# Fitting a helical minibinder to Cmr5

A surface built from helices poses a mixed chemical problem. Where nonpolar side chains lie beside hydroxyls, amides and charges, a binder must cover the greasy patches without stranding polar groups away from water. The target here, the CRISPR type III-B/RAMP module-associated protein Cmr5 from Pyramidobacter, offers such a surface to a 65-residue minibinder.

Target sequence (possibly one domain of the protein): MLTNGQKMARAAFTAVKKVCAGGKYEDYKRFALSFPCLIHSCGLVQAATFADAKGQTKYLEGLQEVLQNVETGCSDDLVASAREADLKEYMRLSRRALEAAAWIKRCCESLDGAENGGPR

Starting binder: SSKQIERVIKKLEKEIEKFERKIRRKRAERKNDNDDDDDEELEDLEVMLELLEEMFEFYEDIRDQ

The two are predicted to dock like this:
């Protein structure tokens, strides 16, 4: 039985690798490295709304996939889920989303470390 | 709500000021060196600041219509 952290990590790695294979990884990475901070500073619905407005579709899809591995309440539309959740569900979704975003960030940093060798 | 949006804007202002200070310090450090090193940290800070400013402008536009 995998822990929730192991499930998120595996899903995050899969999501990041899809983008690497599809191109435009540098745009994705720059956004992914910043997104946990955006959630922390402004809240999930605000950060996700901004991501959608900036056309960060691949990032949001990856985040949704990670959440679906450990969360049954997240639909295939994270912005809508966050907007429609009552307070209790929103707080839970926000905590899970921050964890998922942190795993995606760690996966991106791991690829940077292997390629560049420099500290971050 | 309008109150929530104003809180978001104020939080973004604080984060922007924080990153602006970090960038100013880092630039001053580079001016004092002979600059043999490229500094990816400065680039990372500048990217974060740009995203924060874009998010700030996005929510200002929503507030102001």
């Amino acid at each position: 039985m995998l822990t929730n952290g192991q499930k998120m990590a595996r899903a995050a790695f899969t999501a990041v690798k899809k983008v690497c294979a599809g191109g435009k990884y540098e745009d994705y990475k720059r956004f992914a490295l910043s997104f946990p901070c955006l959630i922390h500073s402004c809240g999930l619905v605000q950060a996700a709304t901004f991501a959608d407005a900036k056309g960060q579709t691949k990032y949001l899809e990856g985040l949704q996939e990670v959440l679906q591995n450990v969360e049954t309440g997240c639909s295939d539309d994270l912005v809508a889920s966050a907007r429609e959740a009552d307070l209790k569900e929103y707080m839970r979704l926000s905590r899970r989303a921050l964890e998922a975003a942190a795993w995606i960030k760690r996966c991106c940093e791991s690829l940077d470390g292997a390629e560049n060798g420099g500290p971050r | 709500s309008s109150k929530q949006i104003e809180r978001v804007i104020k939080k973004l202002e604080k984060e922007i000021e924080k990153f602006e200070r970090k960038i100013r310090r880092k630039r001053a450090e580079r001016k004092n060196d002979n600059d043999d090193d490229d500094d990816e940290e400065l680039e990372d800070l500048e990217v974060m600041l740009e995203l924060l400013e874009e998010m700030f402008e996005f929510y200002e536009d929503i507030r102001d219509q």

All structures are predictions, and every effect on binding is judged by computation, not measurement.

The binder's first helix lies against target S41, C42 and Q46, while its second runs from target R30 across L38 to F50 and K54. Each trial mutates the current lead, initially the starting binder, and is compared with it. Mutations always refer to binder residues.

## 1. M55F

M55, on the binder's second helix, nestles among target L38, C42, Q46, A47 and F50. With phenylalanine there, the design ranks far worse, and no reliable complex emerges. Both residues are hydrophobic, so shape is the likely problem: a rigid ring may not fit where a flexible chain does.

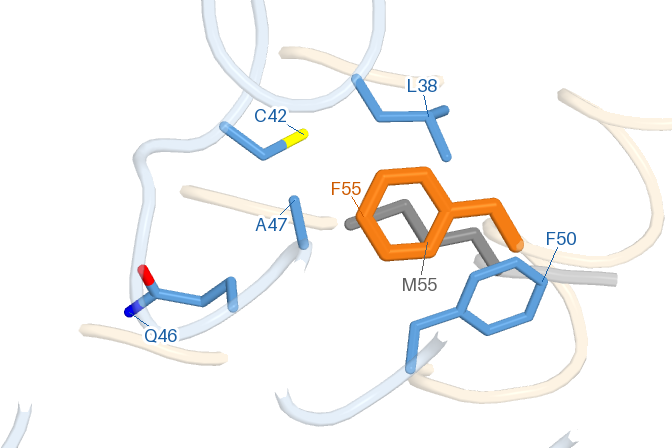
M55F beside target L38, C42, Q46, A47 and F50, with the old side chain gray, the new one orange and target residues blue. Throughout, dashed lines are the polar contacts of just the one model drawn; only those that persist from model to model count as bonds in the text.

## 2. M55E

Glutamate replaces the same methionine, between target L38 and F50. Predicted binding is far weaker, and the binder's placement is again uncertain. Glutamate has similar reach, but burying its charge in a largely nonpolar hollow is probably costly.

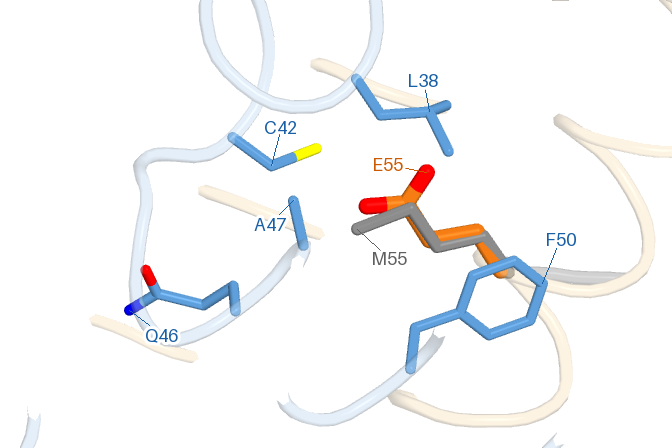
M55E, overlaid on the earlier design's pose, with target L38, C42, Q46, A47 and F50.

## 3. L51D

L51, one turn from M55, rests on target F31. Aspartate is predicted to boost binding greatly, and this design becomes the current lead. D51 packs against and hydrogen-bonds to target S34 and forms a salt bridge with target K54. Binder D44 also gains contact with target L33, and binder L52 with target L38. A polar group probably satisfies neighbors that leucine cannot, letting the helix settle more closely.

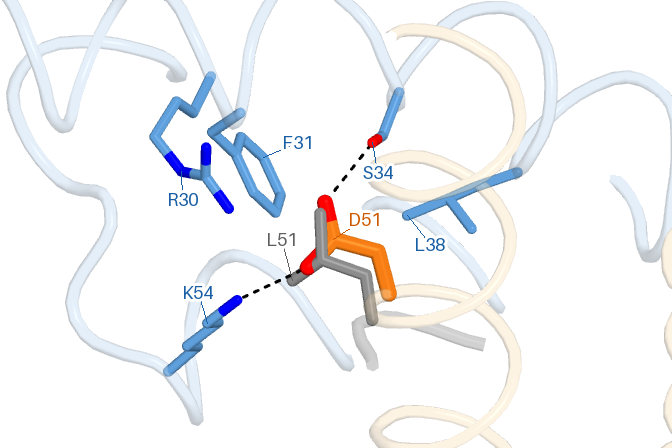
L51D with target R30, F31, S34, L38 and K54.

## 4. L12V + E54T

L12, on the first helix, touches target C42. Binder E54 lies against target F50 and pairs with target K54. The double mutant scores far below the current lead and has no dependable pose. Both replacements are shorter and β-branched, which could cost reach and helix stability, but their effects cannot be separated.

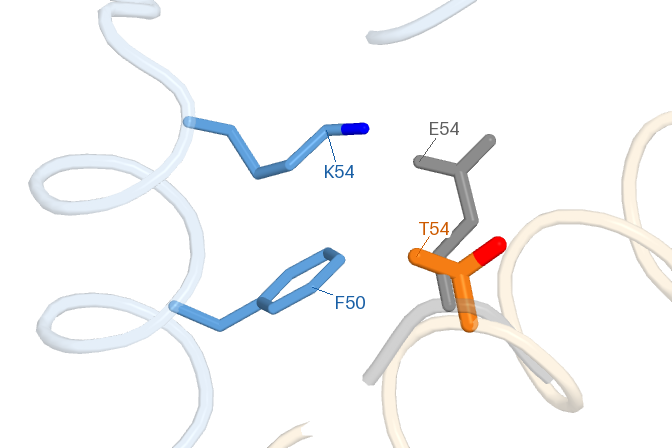
E54T with target F50 and K54.

## 5. M48N + M55S

Binder M48 only grazes target L33 and S34, while M55 sits against target L38, C42, Q46 and F50. Predicted affinity is far lower, with no convincing docked arrangement. Serine would leave the methionine's hollow largely empty, a plausible cause given the earlier sensitivity of position 55, though N48 may contribute.

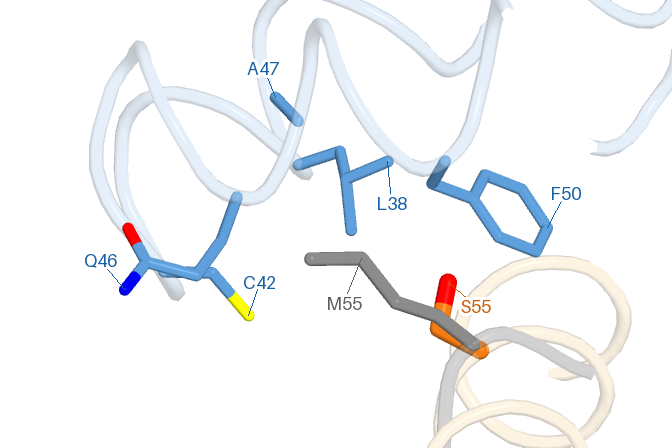
M55S with target L38, C42, Q46, A47 and F50.

## 6. F19Y + E54Q

F19, on the first helix, leans on target C37, and binder E54 contacts target F50 and K54. This pair ranks far worse. Y19 hardly reaches C37, and binder D44 loses target L33. Q54 stays on F50 but trades the salt bridge for a hydrogen bond. Looser packing, lost charge or both could be responsible.

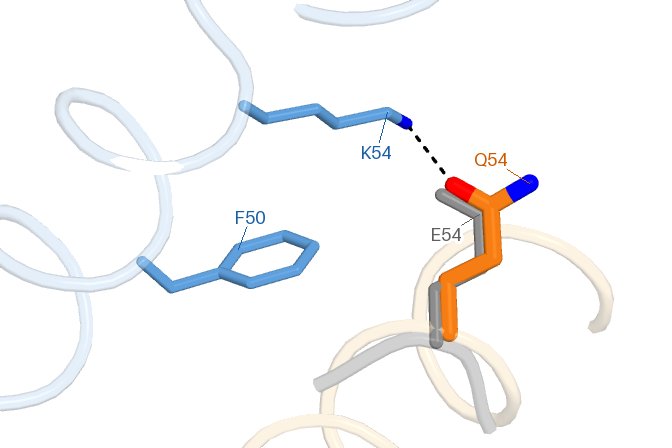
E54Q with target F50 and K54.

## 7. E54L + F58Y

Binder E54 bridges to target K54 beside target F50, and binder F58 covers target T49, F50 and A53. The variant scores level with the current lead and is not kept. L54 retains F50 without the salt bridge, and Y58 keeps the same partners as phenylalanine. The ion pair thus seems dispensable in this combination, perhaps because nonpolar packing compensates.

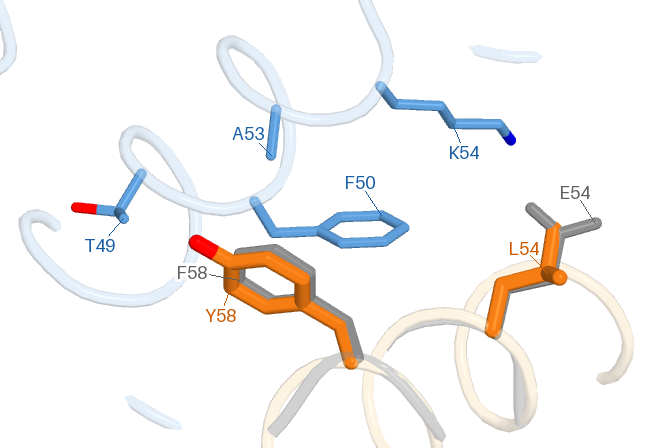
E54L + F58Y with target T49, F50, A53 and K54.

## 8. V8N

V8, on the first helix, meets target C42 and Q46. Asparagine is predicted to diminish binding. It touches the same residues, so the contacts alone do not explain the loss. Its amide may simply suit this spot less well than a compact, branched side chain.

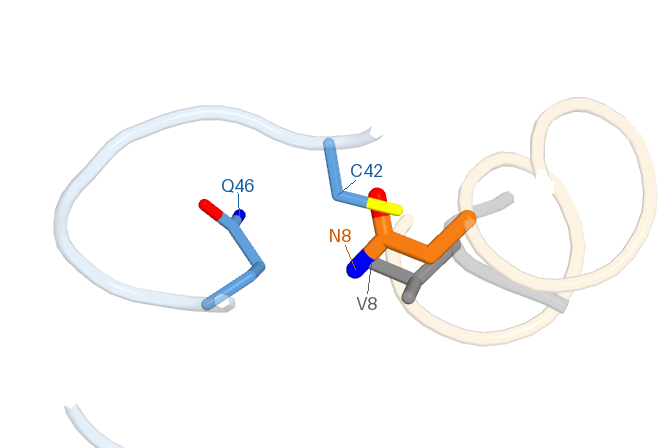
V8N with target C42 and Q46.

## 9. K11R + D51H

Binder K11 brushes target S41, while D51 hydrogen-bonds to target S34 and pairs with target K54. Predicted binding is stronger, and both mutations pass into the current lead. R11 only skims S41 and C42. H51 gives up the salt bridge but keeps the hydrogen bond, packing against target R30, F31 and S34. Histidine plausibly combines aspartate's polarity with leucine's surface coverage, although neither mutation is tested alone.

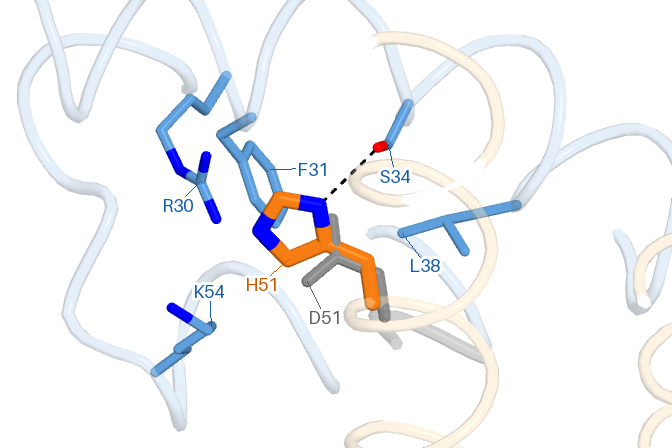
D51H with target R30, F31, S34, L38 and K54.

## 10. Y59F

Y59, near the end of the second helix, packs against target Q46 and hydrogen-bonds to its backbone. Without the hydroxyl, the design ranks worse. F59 still touches Q46, which points to the missing hydrogen bond as the likely cost.

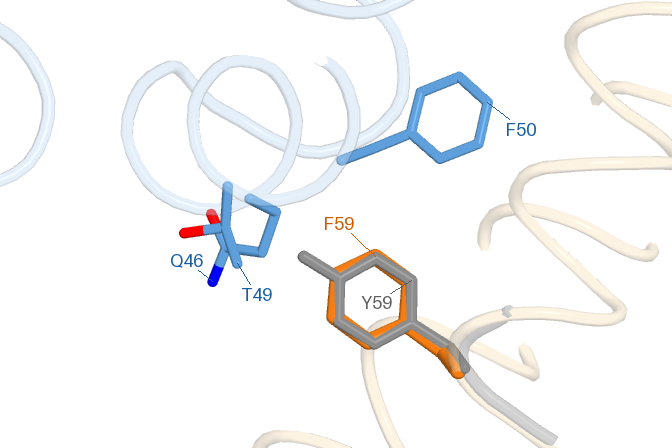
Y59F with target Q46, T49 and F50.

## 11. V8T

Threonine replaces the valine beside target C42 and Q46. Predicted affinity is essentially unchanged, and the current lead stands. T8 keeps both partners, and binder R11 now packs against C42. Unlike asparagine, threonine shares valine's shape, suggesting that this position tolerates some polarity if the branching remains.

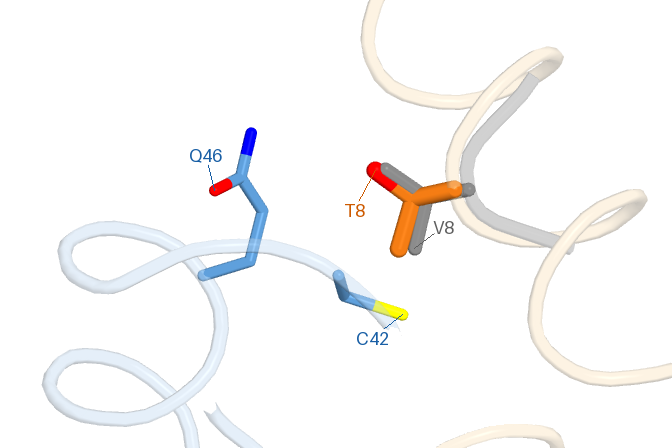
V8T with target C42 and Q46.

## 12. M48I

In the current lead, M48 rests on target L33 and S34. Isoleucine ranks about the same and is not adopted. Its contacts shift to target S34 and C37, and binder E15 gains a hydrogen bond to target S41. This patch apparently accepts more than one nonpolar shape.

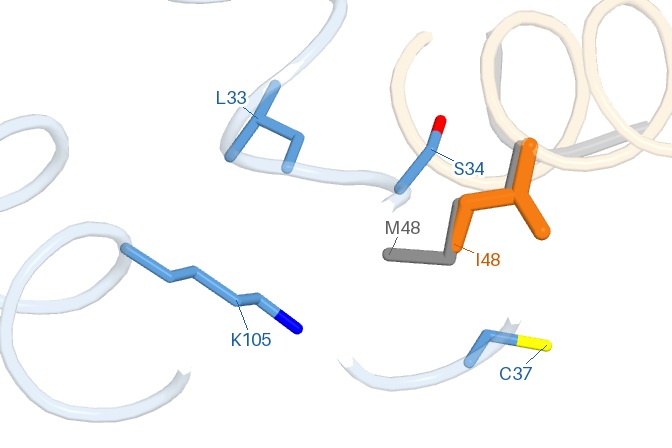
M48I with target L33, S34, C37 and K105.

## 13. D36A

Binder D36, in an acidic stretch at the start of the second helix, has no lasting contact with the target. Alanine leaves predicted binding much as it was, so aspartate stays. A36 is equally detached, which probably explains the indifference.

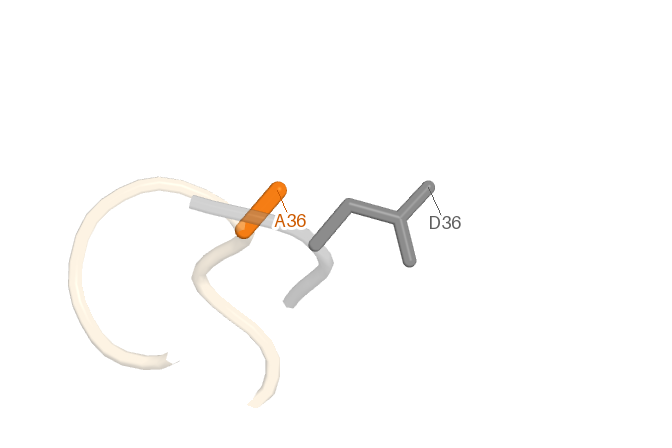
D36A, with no target residue close enough to be drawn.

## 14. D44Q + Y59W

Binder D44 touches target L33 and sits near the like charge of target E109. Y59 hydrogen-bonds to the backbone of target Q46. The variant scores below the current lead. Q44 removes the like charge but nearly loses L33. W59 lies against target Q46 and T49 without the hydrogen bond, while binder R11 gains one to the backbone of target H40. The decline echoes Y59F, though Q44 may share responsibility.

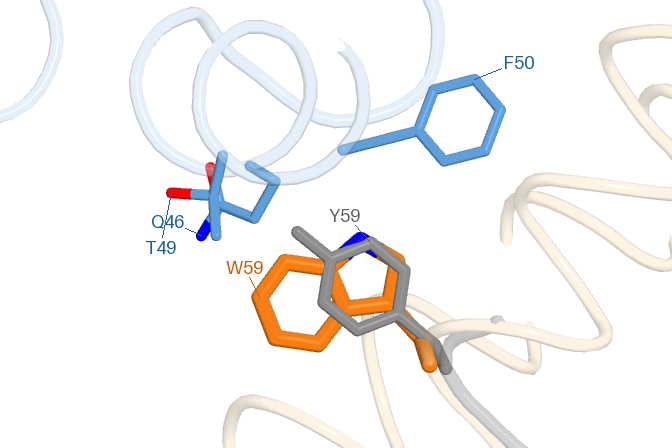
Y59W with target Q46, T49 and F50.

## 15. L12K

Lysine replaces the leucine that meets target C42. Predicted affinity is far lower. K12 makes no persistent contact with the target, probably because its charged tip favors water and withdraws the nonpolar cover from C42.

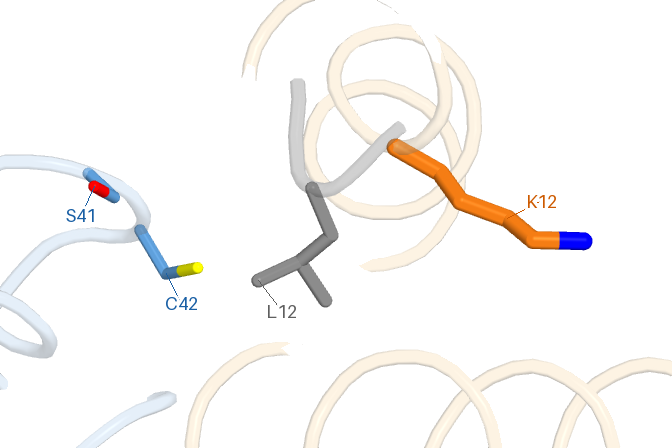
L12K with target S41 and C42.

## 16. E15R

E15, on the first helix, lies against target S41. Reversing its charge makes no clear difference to predicted binding, and the mutation is set aside. R15 keeps the packing and hydrogen-bonds to S41. The sign of the charge seems to matter little beside this neutral serine.

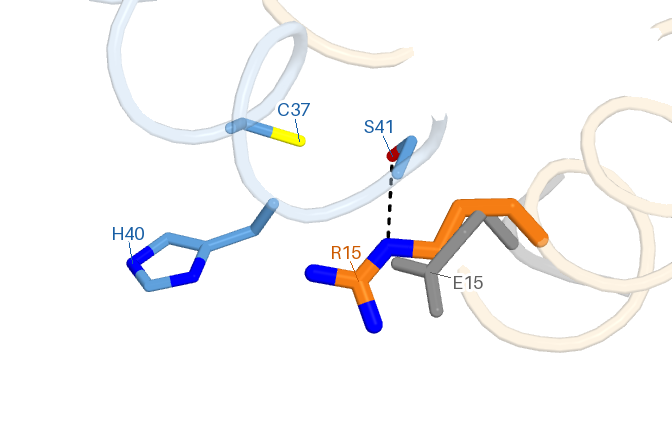
E15R with target C37, H40 and S41.

## 17. L12I + E15Y

Binder L12 and E15 touch target C42 and S41, respectively. The pair ranks alongside the current lead without displacing it. I12 preserves the C42 contact, and Y15 spans target H40 and S41. Binder M48 gains target C37, while M55 loses target Q46, so gains and losses may cancel. Isoleucine's acceptability here suggests that β-branching at position 12 does not by itself explain trial 4.

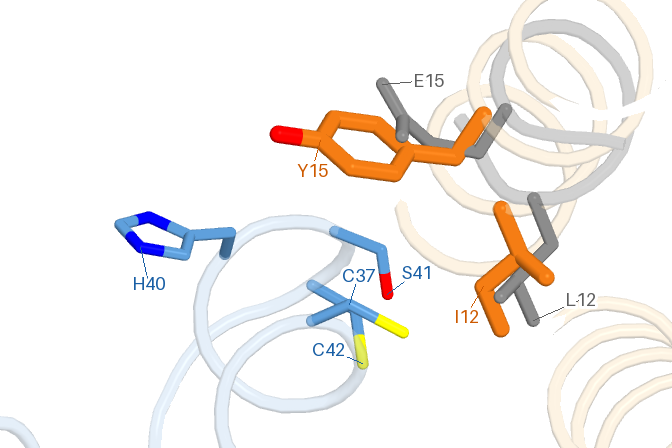
L12I + E15Y with target C37, H40, S41 and C42.

## 18. H51L + E54W

Binder H51 contacts target R30 and F31 and hydrogen-bonds to target S34, while binder E54 engages target F50 and K54. Predicted binding is far weaker, and no trustworthy pose is found. Leucine cannot bond to S34, and tryptophan may crowd F50. Either could contribute, though leucine at 51 does allow the starting binder to dock.

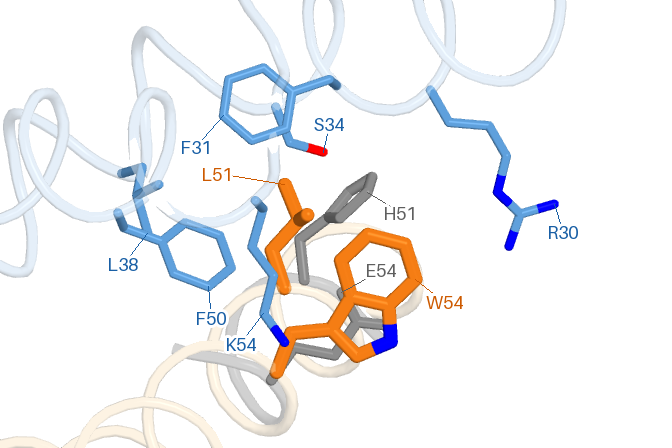
H51L + E54W with target R30, F31, S34, L38, F50 and K54.

## 19. E50L

Binder E50 forms a salt bridge with target R30. With leucine, the design scores on a par with the current lead, which is retained. L50 makes only glancing contact with R30. The lost ion pair may be worth little because water competes for both charges.

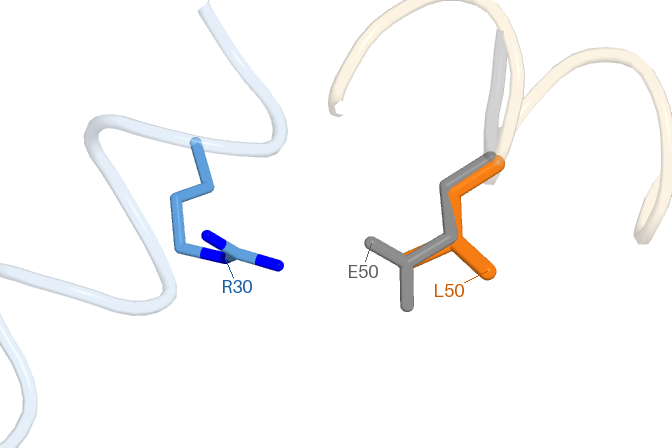
E50L with target R30.

## What this target asks of a binder

The best design is that of trial 9. It differs from the start by K11R + L51H, with position 51 reached by way of aspartate. It ranks far better than the starting binder, and its interface is predicted with confidence.

Final binder: SSKQIERVIKRLEKEIEKFERKIRRKRAERKNDNDDDDDEELEDLEVMLEHLEEMFEFYEDIRDQ

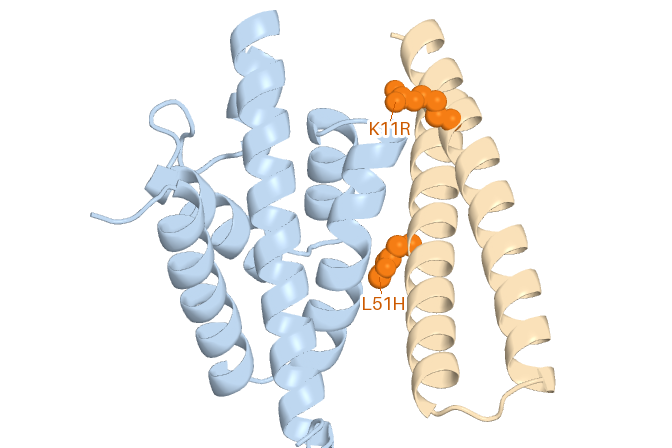
The final complex, with the target pale blue, the binder pale orange and side chains that differ from the start as orange spheres.

The predictions favor a nonpolar center with well-placed hydrogen bonds around it. Binder position 55 is best left as methionine, fitted among target L38, C42, A47 and F50. Position 12 calls for leucine, or perhaps isoleucine, against target C42, and position 8 for the compact shape of valine or threonine. Position 51 favors a polar side chain that bonds to target S34, with histidine also covering target R30 and F31. Position 59 favors tyrosine, whose hydroxyl reaches the backbone of target Q46.

Binder F19 and L52 supply further packing near target C37, and F58 covers target F50, although none is varied alone. Positions 15, 36, 48 and 50 each tolerate a substitution with no predicted gain. Position 54 is less certain: leucine is tolerated alongside F58Y, whereas threonine, glutamine and tryptophan appear only in pairs that rank far worse.

The predictions argue against a rigid ring or a charge at 55, lysine at 12, asparagine at 8 and loss of the hydroxyl at 59. On this surface, close fit and hydrogen bonds to target S34 and Q46 appear to count for more than any single salt bridge.